Side-chain swaps in a minibinder directed at a RelE/ParE family toxin

The target was a bacterial RelE/ParE family toxin from a type II toxin-antitoxin system: MSHRVYIRPEAEQDIEDAAAWYTQQRPGLGQAFLDEVVKSFEQIAEEPRLYPIVHRDTRRALINRFPFGVFYRIEPDFIVIVAVMHGSRDPQRWKQRT

The starting design was a 69-residue minibinder: DEEEEGDIDFLIFKIRLYIFQIKLALKELEKAEKEGDEEKREEEIKFIKEYIEEAIKIIEKLLKLLEKQ

Backbone model:
Amino acid sequence: MSHRVYIRPEAEQDIEDAAAWYTQQRPGLGQAFLDEVVKSFEQIAEEPRLYPIVHRDTRRALINRFPFGVFYRIEPDFIVIVAVMHGSRDPQRWKQRT
Amino acid sequence: DEEEEGDIDFLIFKIRLYIFQIKLALKELEKAEKEGDEEKREEEIKFIKEYIEEAIKIIEKLLKLLEKQ
């Protein structure tokens, strides 16, 4: 069963902020980050239980090439993307959303 | 123009996410039709319509941004 992917507004903001920051570092880097985010969402939708649970029912999939994790939960009919955060950030910032 | 590049990239990203969601819904629609699950079939068609409508809104935003140049 393919899962629909719902991205919470806070997670969408996480992605936009990170992409904007990368664009400021080098032209094209923000687009590269967004490409890897899309790939991560596709991988999560295809194999949602592959990635480890890191807090309660929240799982983390690491984004390729960038030091970010996708934090998500599996619901009966869909996947909820809760946060997309840099690995050095305080875990409480995404735990507060769970 | 870094801000404009970022805005365009993010709008394109959102369009790609809607296309991805449509692809998933099309798979579920095909399954529902094969199984004769009319309720699920109608649900997936509703989701596909909603995703197309949202993608069109994003495309319109992208066009307006490009016209400001």

The binder's first helix lay across a hydrophobic patch formed by target Val5, Ile7, Ile15, Leu34, Val37, Val38 and Phe41, bordered by acidic residues. Its second helix approached target Arg4. All structures and binding outcomes described here were predicted computationally rather than measured.

The first variant combined Q21K, E28D, K40E and E44M. Binder Gln21 had hydrogen-bonded to the backbone of target Val5, Glu28 had grazed the target's N-terminus, and Lys40 and Glu44 had flanked target Arg4, the glutamate forming a salt bridge. Predicted affinity was far lower than for the starting design. No reliable pose emerged, so loss of the hydrogen bond or salt bridge was only a possible cause.

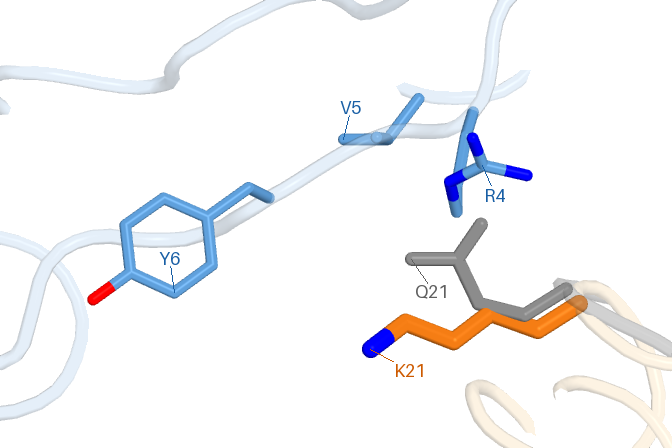
Q21K laid onto the earlier pose near target Arg4, Val5 and Tyr6, with the old side chain gray, the new one orange and target residues blue. Throughout, dashed lines are the polar contacts of just the one model drawn; a bond that most other predictions lack is treated as absent in the text.

Q21L and L24M replaced the same binder glutamine along with Leu24, which had rested on target Ala45. Calculations indicated that the pair strongly disfavored complex formation. The binder could not be placed with confidence, perhaps because a leucine side chain cannot hydrogen-bond to the target backbone.

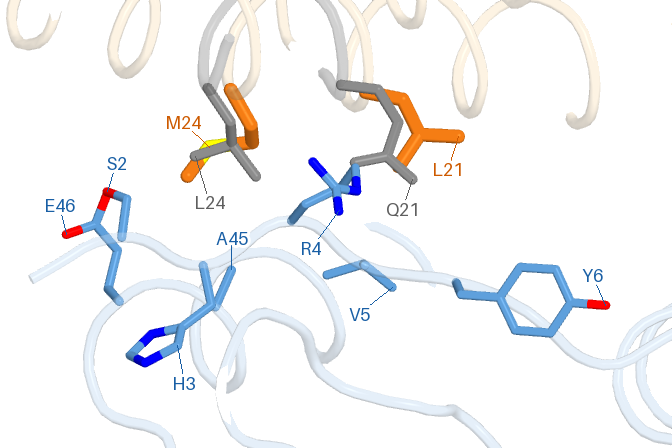
Q21L and L24M near target Arg4, Val5 and Ala45.

Next came F10L, F20I, L24Q and Y51F. Binder Phe10 had covered target Glu12, Ile15 and Glu16, and Phe20 had met target Val5, Phe41, Glu42 and Ala45. Binder Leu24 and Tyr51 had adjoined target Ala45 and Arg4, respectively. The variant was predicted to bind much less strongly than the starting design. Its pose was too uncertain to implicate any one swap.

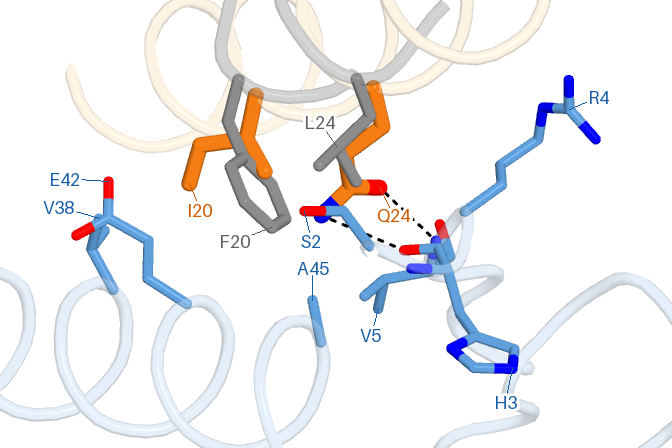
F20I and L24Q near target Val5, Glu42 and Ala45.

D9A and L17F altered binder Asp9, which had touched target Gln31, and Leu17, which had lain against target Ile7 and Phe41. Predicted binding went up, and this became the best design so far. Ala9 kept its contact, Phe17 additionally reached target Val5, and binder Phe13 gained target Phe41. The aromatic ring plausibly filled the hydrophobic patch better, although neither swap was tested alone.

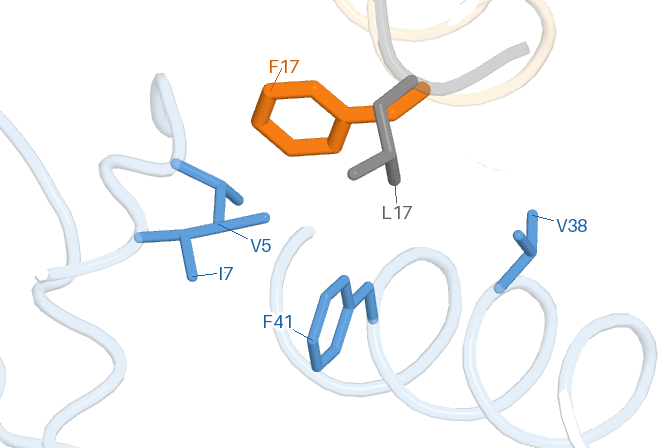
L17F among target Val5, Ile7, Val38 and Phe41.

On that background, F20Y and L24S replaced binder Phe20, then against target Phe41, Glu42 and Ala45, and Leu24, which brushed target His3 and Ala45. After these swaps, computed affinity was far lower. Tyr20 retained only Glu42, and Ser24 scarcely reached target Ser2. The new hydroxyl groups may have been costly to accommodate without hydrogen-bond partners.

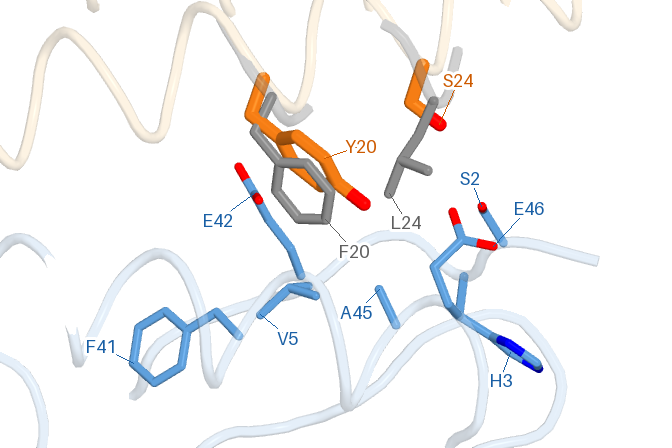
F20Y and L24S near target Ser2, Phe41, Glu42 and Ala45.

Another variant carried F10V, K14F, E43M and F47K. Binder Phe10 had packed against the target helix bearing Glu12, with which Lys14 formed a salt bridge, while binder Glu43 and Phe47 had engaged target Arg4. Modelled affinity fell far below that of the best design so far. Val10 touched only target Glu16, and the salt bridges from positions 14 and 43 disappeared. New contacts from Phe14 to target Ile7 and from Lys47 to target Ser2 apparently did not compensate.

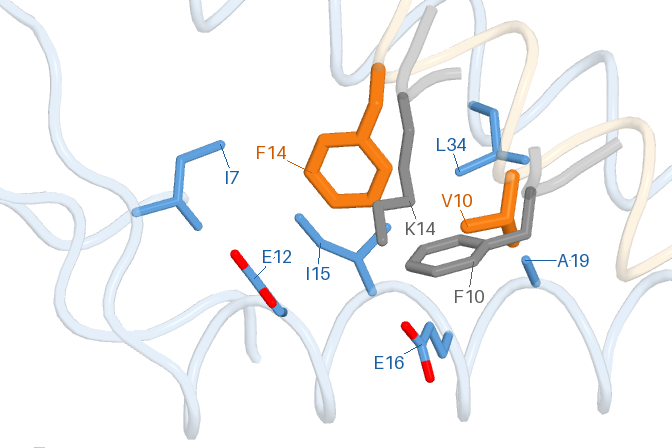
F10V and K14F near target Ile7, Glu12, Ile15 and Glu16.

F13N and Q21Y changed binder Phe13, seated among target Ile15, Leu34, Val37, Val38 and Phe41, and Gln21, bonded to target Val5. By calculation, complex formation was heavily disfavored. No dependable pose remained, as might follow from placing a small polar group in the hydrophobic center while removing the amide at position 21.

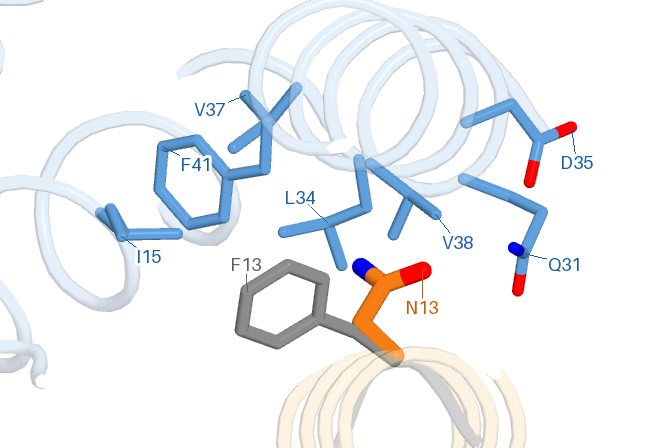
F13N laid onto the earlier pose among target Ile15, Leu34, Val37, Val38 and Phe41.

K14R, F20V, E28H and F47N were made together. The old binder residues had, in order, paired with target Glu12, packed around Phe41, skimmed the N-terminus and leaned on Arg4. The variant was expected to bind far more weakly than the best design so far. Arg14 kept the salt bridge, but Val20 touched only target Glu42 and Asn47 hardly reached Arg4. Reduced packing may have outweighed the gains, which included a hydrogen bond from His28 to target Ser2 and salt bridges to target Glu42 and Glu46.

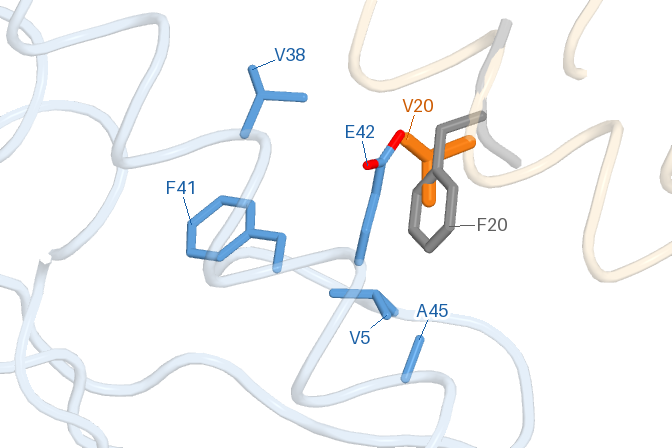
F20V near target Phe41, Glu42 and Ala45.

I12L, K27E, E28M and E44Q followed. Binder Ile12 and Glu28 had lightly touched target Gln31 and the N-terminus, Lys27 had no stable partner, and Glu44 had paired with target Arg4. Predicted binding was essentially flat, and the swaps were not kept. Gln44 lost the salt bridge and the others remained peripheral, suggesting that this bridge was dispensable.

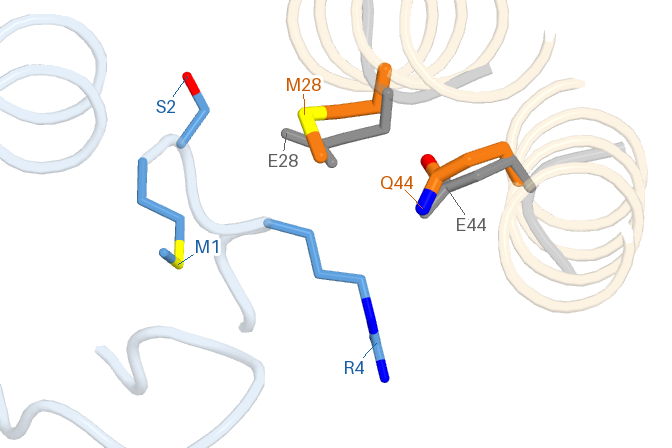
E28M and E44Q near target Met1, Ser2 and Arg4.

The next variant combined A9P, R16Y, F17I and L24M. Binder Ala9 had touched target Gln31, Arg16 had paired with target Asp35, Phe17 had covered target Val5, Ile7 and Phe41, and Leu24 had brushed target His3 and Ala45. Afterwards, predicted affinity was much lower. Ile17 kept only Phe41, Tyr16 traded the salt bridge for a hydrogen bond to target Glu42, and binder Glu5 lost target Thr23 and Gly28. Proline may have distorted the helix, compounding the poorer packing at position 17.

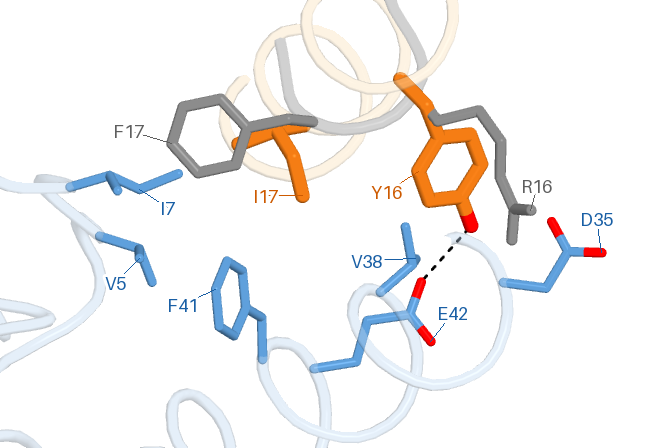
F17I and R16Y near target Ile7, Asp35, Phe41 and Glu42.

E2N and F17D replaced binder Glu2, loosely beside target Thr23 and Gln24, and Phe17 on the hydrophobic patch. Computed affinity was far below that of the best design so far. The pose was unresolved, but the cost of burying a carboxylate among nonpolar side chains offered a likely explanation.

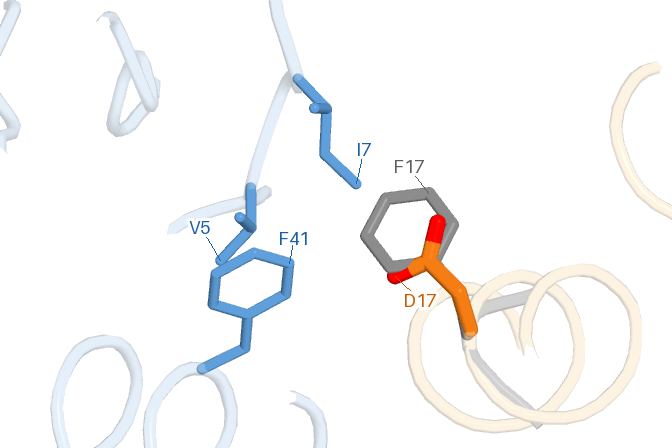
F17D beside target Val5, Ile7 and Phe41.

R16E and F20N changed binder Arg16, which had contacted target Asp35 and Val38, and Phe20, which had met target Phe41, Glu42 and Ala45. Calculations indicated a roughly neutral effect on complex formation, and the pair was not retained. Glu16 sat near the like-charged Asp35, Asn20 made only faint contact, and binder Leu24 settled on target His3. These contacts did not explain the tolerance.

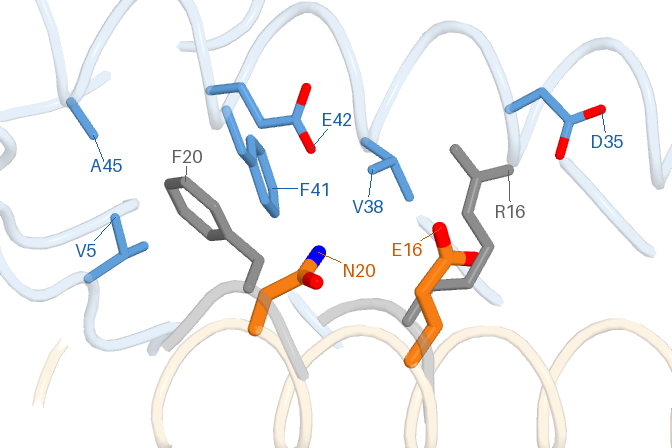
R16E and F20N near target Asp35, Val38, Phe41 and Glu42.

F17H, A25D and F47Y involved binder Phe17 on target Val5, Ile7 and Phe41, Ala25 with no lasting contact, and Phe47 on target Arg4. The variant was predicted to bind more strongly than the best design so far and replaced it. His17 still packed against Val5 and Ile7 and added a hydrogen bond to the Val5 backbone. Asp25 formed a salt bridge with Arg4, against which Tyr47 remained. Adding polar partners for this target strand while keeping ring packing probably helped, though the contributions could not be separated.

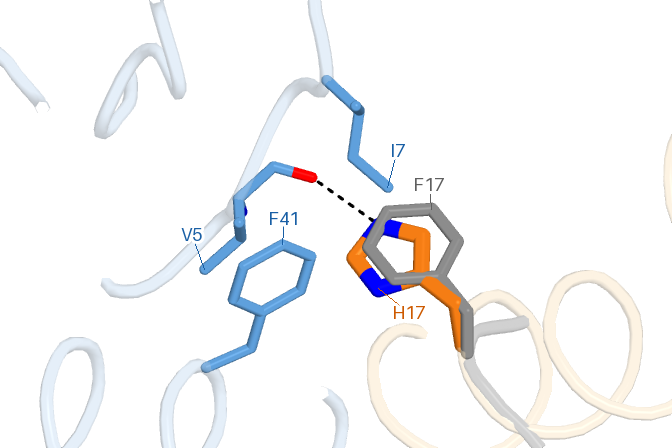
F17H beside target Val5, Ile7 and Phe41.

That design then received F10I, F20L, Q21N and Y47F. Binder Phe10 had covered target Glu12, Ile15 and Glu16, Phe20 had met target Glu42 and Ala45, Gln21 had bonded to target Val5, and Tyr47 had leaned on target Arg4. Predicted binding stayed about level, so nothing was carried forward. Ile10 touched target Glu16 and Leu34, Leu20 reached target Phe41, and Asn21 and Phe47 preserved their predecessors' contacts. Gains and losses may have cancelled.

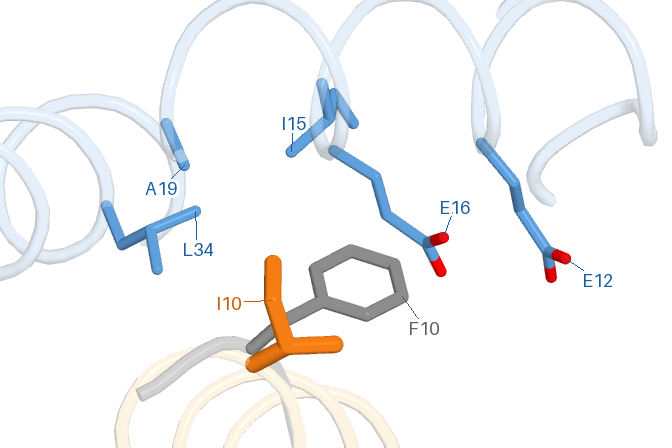
F10I near target Glu12, Ile15, Glu16 and Leu34.

F10I and Y47F were also tried as a pair, changing the binder rings beside target Ile15 and Arg4. After these swaps, modelled affinity was far lower. Phe47 kept its contact, whereas Ile10 again lost target Glu12 and Ile15, making it the likelier cause. Comparison with the preceding variant implied that F20L and Q21N had together offset a substantial penalty.

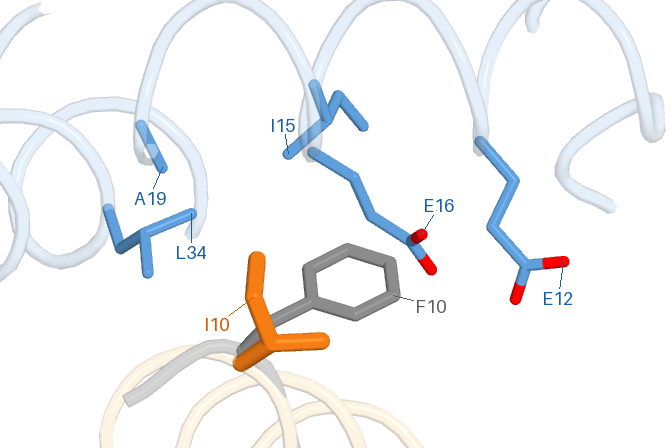
F10I beside target Glu12, Ile15, Ala19 and Leu34.

A further variant joined E2V and G6H to F20L and Q21N. Binder Glu2 and Gly6 had only grazed the surface around target Thr23, while Phe20 had contacted target Glu42 and Ala45, and Gln21 target Arg4 and Val5. Predicted affinity was higher than for the best design so far, and the swaps were kept. Val2 packed against target Thr23 and Gln24, and His6 against target Glu16, Ala19, Ala20 and Thr23. Leu20 reached target Phe41, and Asn21 preserved the backbone hydrogen bond. The extended packing and the changes at positions 20 and 21 may both have contributed.

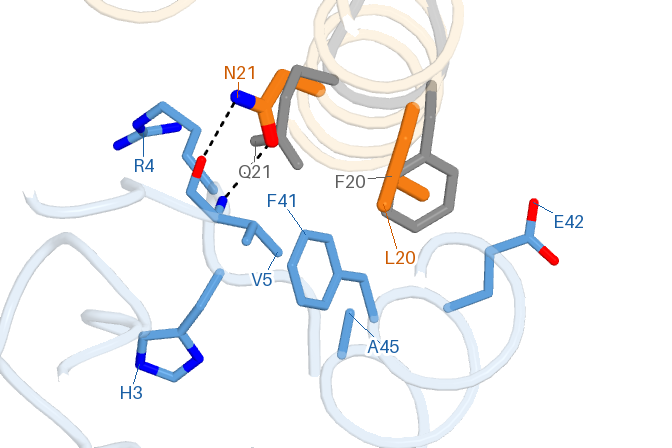
F20L and Q21N near target Arg4, Val5, Phe41 and Glu42.

This variant was the best overall, with a confidently modelled interface and far better predicted binding than the start. It carried E2V, G6H, D9A, L17H, F20L, Q21N, A25D and F47Y: DVEEEHDIAFLIFKIRHYILNIKLDLKELEKAEKEGDEEKREEEIKYIKEYIEEAIKIIEKLLKLLEKQ

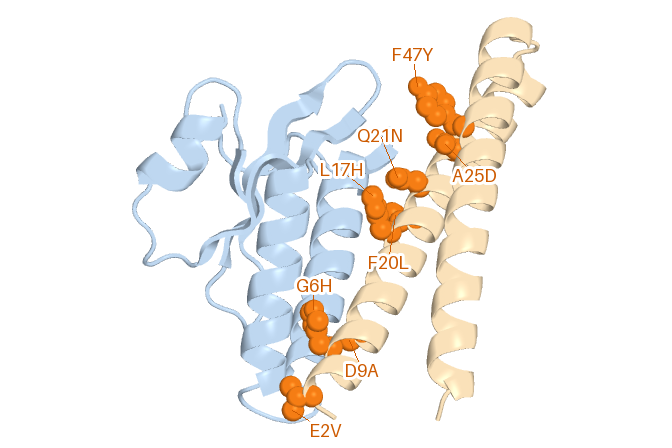
The final complex, with the target pale blue, the binder pale orange and side chains differing from the start shown as orange spheres.

Although swaps were always tested in groups, the predictions favored a binder helix with phenylalanines at positions 10 and 13 over the target's hydrophobic patch. Beside target Val5, they favored a ring at binder position 17, particularly histidine, and an amide at 21, both able to hydrogen-bond to the backbone. Leucine suited position 20, where an aromatic ring was not essential. The best design also packed Val2 and His6 near target Thr23, paired Lys14 with target Glu12, and met target Arg4 with Asp25 and an aromatic residue at 47. Salt bridges from binder positions 16 and 44 appeared less important. The predictions argued against aliphatic replacements at 10, asparagine at 13, aspartate or isoleucine at 17, loss of the amide at 21, and proline within the contact helix.